Side-chain edits in a nanobody designed against ribosomal protein uL22

The target was uL22, a protein of the bacterial large ribosomal subunit. The site combined a helical surface, bearing acidic and nonpolar side chains, with neighbouring loop residues.

Target sequence: MEAKAVARYIRMAPRKSRVIVDLIRGKYVDEAMETLRFTGRRAAGPVQKVLASAIANAKVKFDAKVDILYIKEAFVDKGPTLRRFMPRAMGRATRINKMTSHITVVVAERQ

Starting nanobody (VHH, 118 residues): EVQLVESGGGLVQPGGSLRLSCAASDYTERVSIMGWYRQAPGKGREFVAAIMVSGFTLYADSVKGRFTISRDNSKNTVYLQMNSLRAEDTAVYYCAARPVSNRSRRYWGQGTQVTVSS

The two are predicted to dock like this:
Amino acid sequence: MEAKAVARYIRMAPRKSRVIVDLIRGKYVDEAMETLRFTGRRAAGPVQKVLASAIANAKVKFDAKVDILYIKEAFVDKGPTLRRFMPRAMGRATRINKMTSHITVVVAERQ
Amino acid sequence: EVQLVESGGGLVQPGGSLRLSCAASDYTERVSIMGWYRQAPGKGREFVAAIMVSGFTLYADSVKGRFTISRDNSKNTVYLQMNSLRAEDTAVYYCAARPVSNRSRRYWGQGTQVTVSS
Repeated sequence: MEAKAVARYIRMAPRKSRVIVDLIRGKYVDEAMETLRFTGRRAAGPVQKVLASAIANAKVKFDAKVDILYIKEAFVDKGPTLRRFMPRAMGRATRINKMTSHITVVVAERQ
Repeated sequence: EVQLVESGGGLVQPGGSLRLSCAASDYTERVSIMGWYRQAPGKGREFVAAIMVSGFTLYADSVKGRFTISRDNSKNTVYLQMNSLRAEDTAVYYCAARPVSNRSRRYWGQGTQVTVSS
């Protein structure tokens, strides 16, 4: 049995989010939480929140035994790119692109 | 081997409070997740609360807002503060812990009785 959580429209580039997701894939949830606590990267916060939601969903869905719960799947999809303007010289602006991410975490009991 | 020693159970009136303690003693390895389970007569053992080394906590819906789990990582000790106790909280409360190095092992305490009765 497994449970999923998804966070959409996270204001973080997919590459930056994938670095964190790759660190935790396959780990037990307690190991993953510890890893996220000690990383200094900005993407750790949103990923930790998605993981917390997945754990909560597992408790509700099948009364999961948290001590054997592991990250079965974890991935990042590219979300919409937000277009912004950055002032340069007087009367000019440069368009900059701000990427977003959709973060998915799936947890299951390791049998 | 990890050995778990529970204390703090007893008889209390509805609306009262108790604080349970569980120390992991005589162990050779780090304990990651510690938690509390309970078993009422004629029922299966049910999850109450858990806390990770990271400080992340989980509660059963039936106790959320009334019970607080906490942990002293330097002593491998977990505490369960139980407030606003109700008759349905009557059960044997068991401490549980799992070593980081061996996920197939979960250790249980002997249990401590909590009775909520007028």

Numbering runs sequentially along each chain and follows no antibody scheme. All structures and binding effects were computed, and none was tested experimentally.

In the starting model, nanobody M52, S54, F56 and L58 of CDR2 covered a largely nonpolar patch of target V29, M33, A52, I55 and V66. Nanobody R30, R98, R103 and R106 paired with the target's acidic residues, and framework F47 rested against target K59. Each round edited the parent, meaning the best nanobody up to that point.

Round 1. I33->H with R106->N was predicted to impair binding severely. In the parent, I33 of CDR1 lay against target D30, V66 and D67, while R106 of CDR3 formed a salt bridge with target D67. The variant could not be placed reliably. Either the bulkier polar ring or the lost charge could have been responsible.

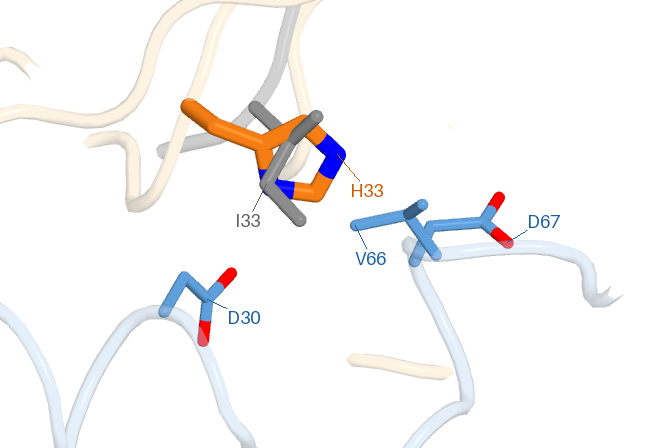
I33->H near target D30, V66 and D67, with the old side chain in gray, the new one in orange and target residues in blue. In every panel, a dashed line is a polar contact in that particular model; the text counts only contacts that most of the models share.

Round 2. With S32->T and I33->L in CDR1, the modelled interaction got weaker. S32 had hydrogen-bonded to target D30, which I33 also touched. Both edits preserved chemical character but altered branching, suggesting sensitivity to shape, although the variant's position was too uncertain to confirm this.

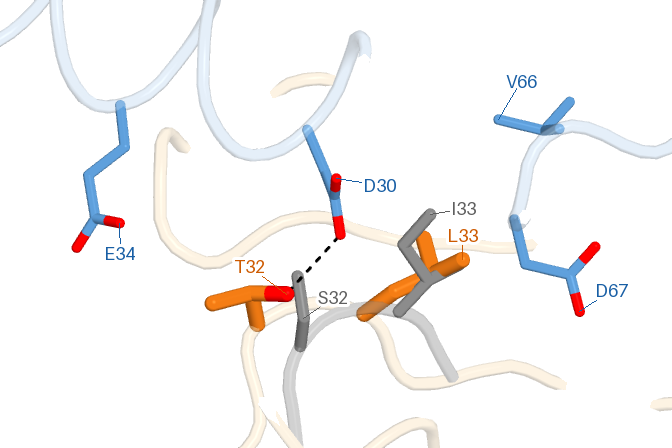
S32->T and I33->L with target D30, E34, V66 and D67.

Round 3. Combining I33->S and V53->I made the modelled interaction much weaker. Serine removed most of the nonpolar surface facing target D30, V66 and D67, while isoleucine enlarged a CDR2 residue that had only grazed target E34 and R37. No dependable complex emerged, and the two effects could not be separated.

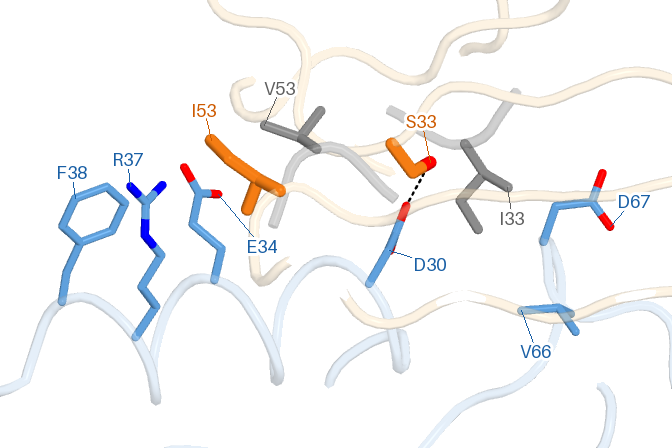
I33->S and V53->I with target D30, E34, R37, F38, V66 and D67.

Round 4. A large predicted loss of binding followed R30->K and M52->A. R30 of CDR1 had formed a salt bridge with target E34, and M52 had covered target V29, D30 and M33. Lysine retained the charge, whereas alanine probably left a gap. The binding geometry was unresolved, and neither edit was tested alone.

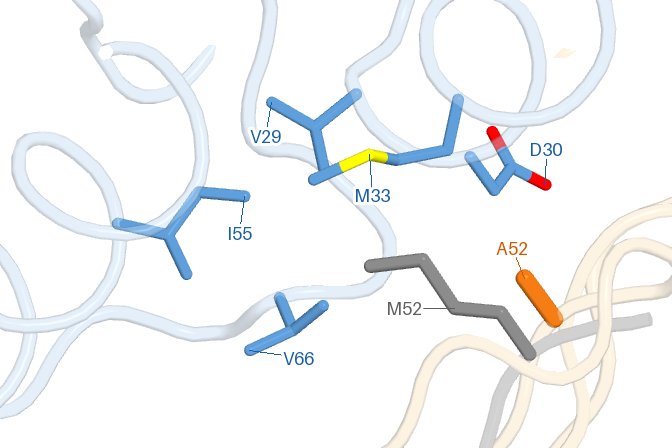
M52->A with target V29, D30, M33, I55 and V66.

Round 5. M52->F with S54->A was predicted to improve binding. F52 kept methionine's contacts and also reached target I55. A54 still touched target M33, added target E34 and made a backbone hydrogen bond to target R37. Fuller coverage of the nonpolar patch was a plausible cause, but the gain belonged to the pair, and both edits entered the parent.

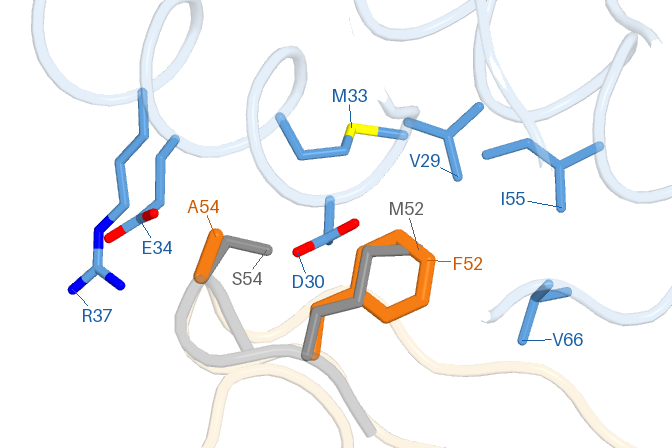
M52->F and S54->A with target V29, D30, M33, E34, R37, I55 and V66.

Round 6. A54->D weakened the modelled interaction. Aspartate kept the target M33 contact and the backbone hydrogen bond, and it now lay against target R37 instead of E34, without forming a salt bridge. A carboxylate may have been costly between the target's nonpolar M33 and acidic E34. Alanine was retained.

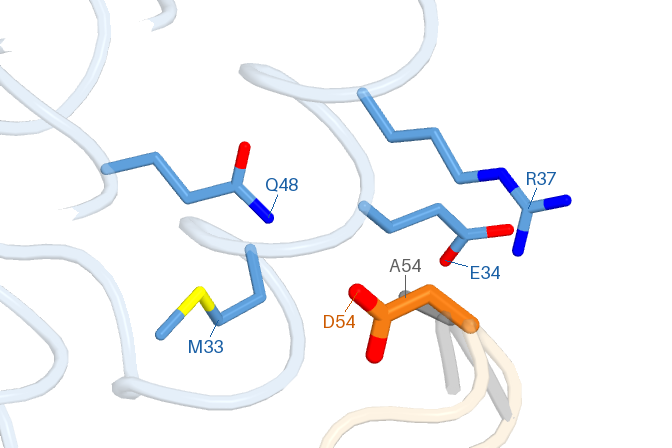
A54->D with target M33, E34, R37 and Q48.

Round 7. S32->L and I33->S together were predicted to impair binding greatly. Leucine could not supply the hydroxyl with which S32 had bonded to target D30, and serine again removed nonpolar bulk beside target V66 and D67. The model did not settle on a trustworthy arrangement, leaving each edit's share unknown.

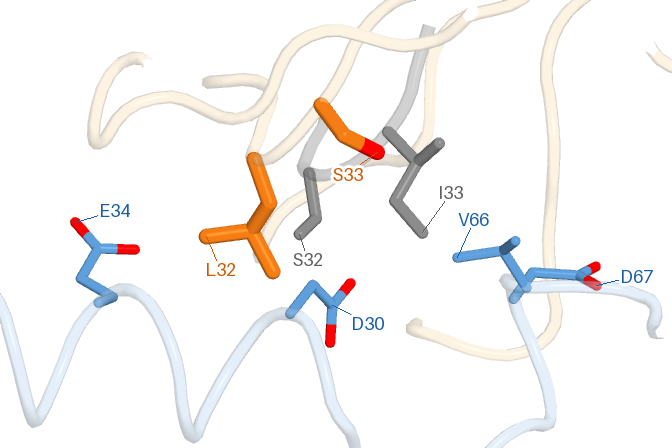
S32->L and I33->S with target D30, E34, V66 and D67.

Round 8. After R103->Y in CDR3, the modelled interaction was far weaker. Arginine had leaned against target Y28 while forming salt bridges with target D30 and E31. Tyrosine offered a flat surface but no charge for these acids, which probably contributed to the loss. Its actual contacts remained uncertain.

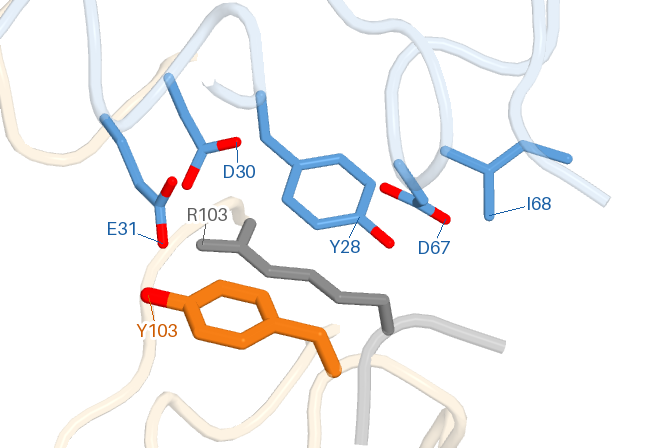
R103->Y, with the variant laid onto the parent's pose, beside target Y28, D30, E31, D67 and I68.

Round 9. I33->V was predicted to improve binding substantially. Valine stayed against target D30 and D67 but no longer contacted target V66 in this model, while nanobody R98 gained contact with target I68. Removing a methylene while keeping the branched shape may have let the surfaces settle together, though these small contact changes did not fully explain the gain. V33 was carried forward.

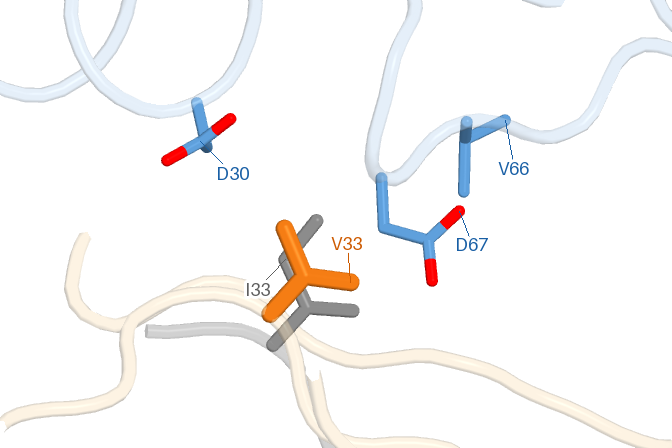
I33->V with target D30, V66 and D67.

Round 10. Predicted binding fell sharply with A54->N and R98->W. A54 had fitted against target M33 and E34, and R98 of CDR3 had touched target D67 and I68, forming a salt bridge with the former. The edits put a larger polar group at one position and an uncharged ring at the other. Either could have mattered, as no credible placement was found.

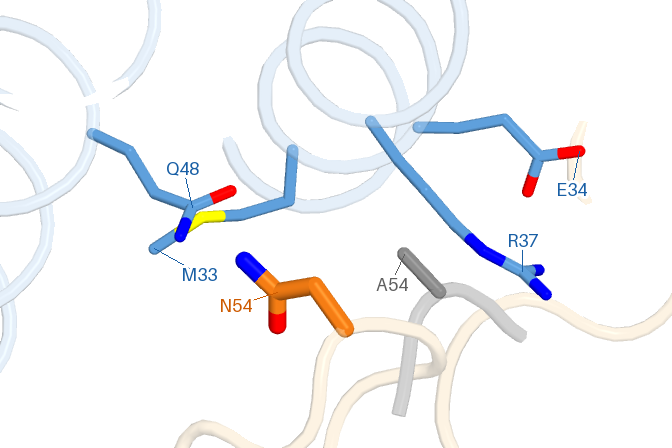
A54->N with target M33, E34, R37 and Q48.

Round 11. F52->L with F56->Y left the modelled interaction much weaker. The parent's rings had shared target M33 and I55, with F52 also covering target V29 and D30, and F56 target A52. Shrinking one and adding a hydroxyl to the other may have disrupted this largely nonpolar cluster, but the variant's contacts could not be established.

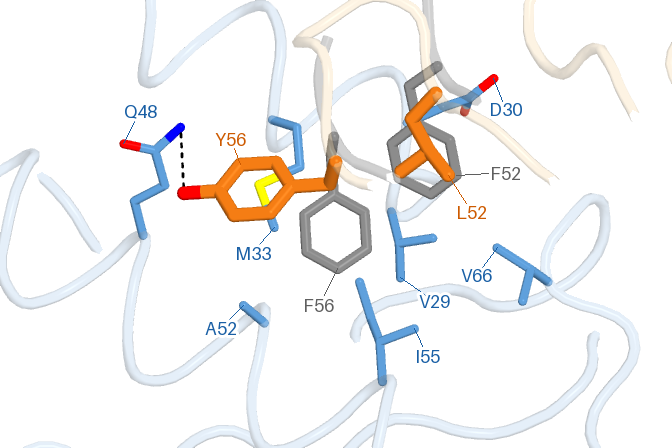
F52->L and F56->Y with target V29, D30, M33, Q48, A52, I55 and V66.

Round 12. The pair F52->L and R98->S was predicted to impair binding heavily. L52 kept target D30 and M33 but lost V29 and I55. S98 still touched target D67, with a hydrogen bond replacing the salt bridge, and no longer reached target I68. Nanobody S32 and V33 also lost packing against target D30, and nanobody R103 lost a hydrogen bond to the target D67 backbone. The shorter side chains together appeared to loosen the wider interface.

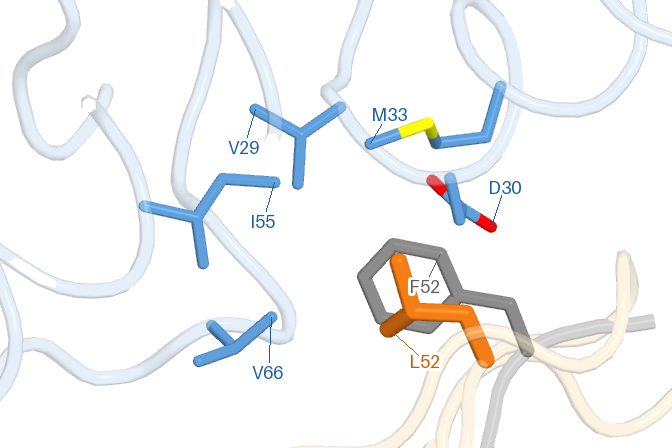
F52->L with target V29, D30, M33, I55 and V66.

Round 13. R103->K markedly weakened the modelled interaction. The parent's arginine had engaged target Y28, D30, E31 and the D67 backbone, and the lysine variant had no well-defined binding mode. Since lysine kept the charge, this round and round 8 suggested a need for arginine's reach and its flat guanidinium group, which donates hydrogen bonds in several directions.

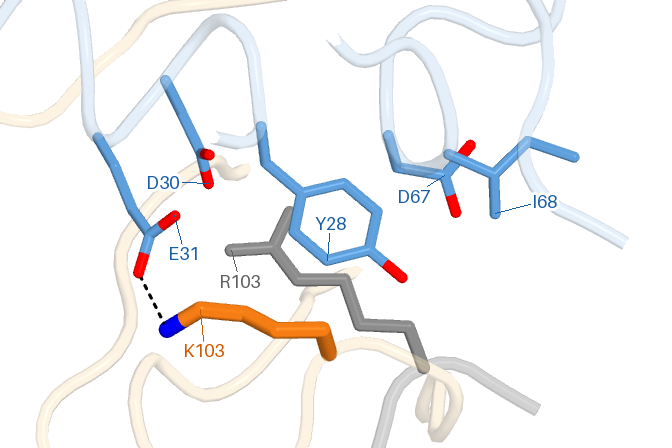
R103->K with target Y28, D30, E31, D67 and I68.

Round 14. With M34->T in CDR1 and V100->R in CDR3, the modelled interaction got stronger. Nanobody position 34 had no persistent target contact before or after. R100 formed a salt bridge with target E34 where valine had made no lasting contact, while nanobody S32 lost its hydrogen bond and packing with target D30. The new charge pair was the likelier cause, though it was not isolated. Both edits were kept.

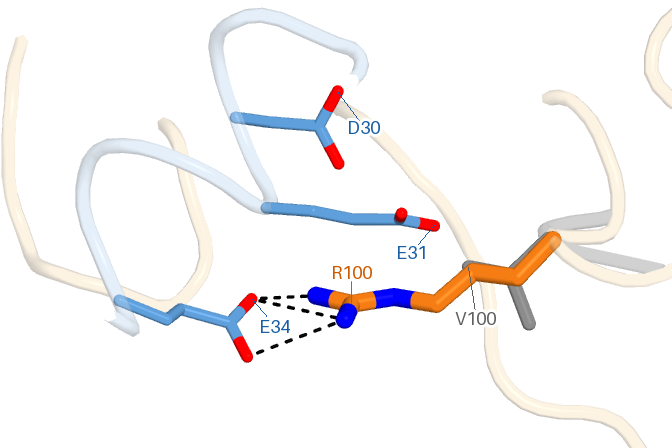
V100->R with target D30, E31 and E34.

Round 15. V53->H left predicted binding essentially unchanged. Histidine rested against target E34 as valine had, suggesting that this position had room for a ring but gained nothing from it. The parent kept valine.

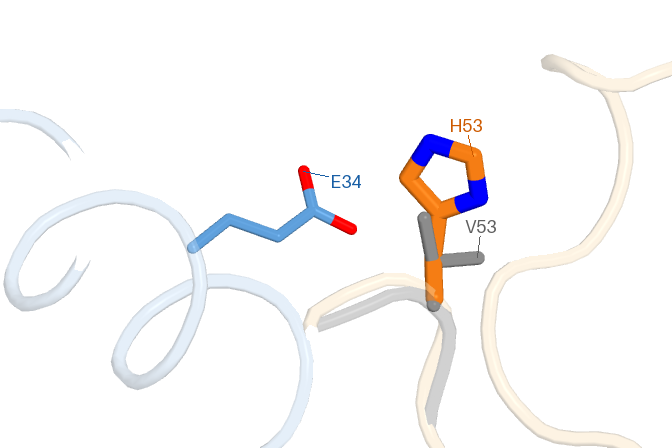
V53->H with target E34.

Round 16. F52->Y was predicted to impair binding. Tyrosine remained against target V29 and D30 but lost target M33 and I55. The added hydroxyl was probably hard to accommodate in this nonpolar patch and may have shifted the ring.

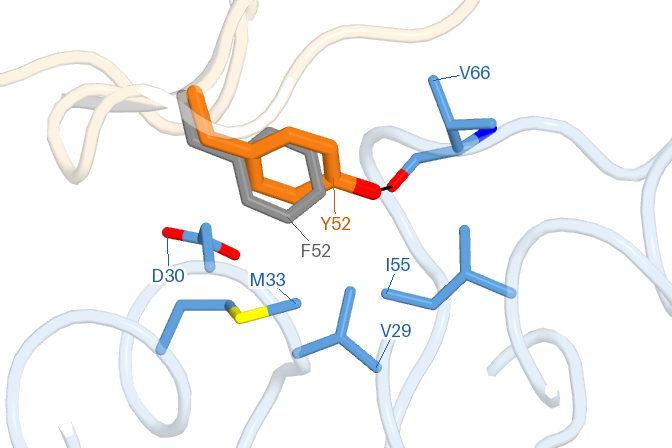
F52->Y with target V29, D30, M33, I55 and V66.

The best design came from round 14 and carried I33->V, M34->T, M52->F, S54->A and V100->R. It was predicted to bind far better than the starting nanobody, with a confidently modelled interface in which V33 again touched target V66.

Final nanobody: EVQLVESGGGLVQPGGSLRLSCAASDYTERVSVTGWYRQAPGKGREFVAAIFVAGFTLYADSVKGRFTISRDNSKNTVYLQMNSLRAEDTAVYYCAARPRSNRSRRYWGQGTQVTVSS

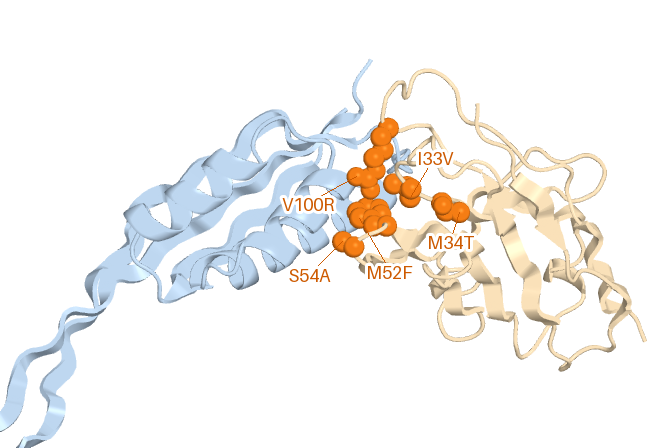
The whole final complex, with the target in pale blue, the nanobody in pale orange and side chains that differ from the start as orange spheres.

Overall, the predictions favored a close-fitting nonpolar cluster bordered by arginines. Nanobody F52, F56 and L58 covered the target patch around M33 and I55, with phenylalanine preferred to tyrosine at 52. Small nonpolar residues suited nanobody positions 33 (valine) and 54 (alanine). At the border, nanobody R103 paired with target D30 and E31, R98 and R106 with target D67, and R100 with target E34.

The predictions argued most directly against lysine or tyrosine at nanobody position 103, aspartate at 54 and a ring hydroxyl at 52. Evidence from paired edits alone also discouraged smaller side chains at 52, polar residues or leucine at 33, and loss of the positive charge at 98 or 106.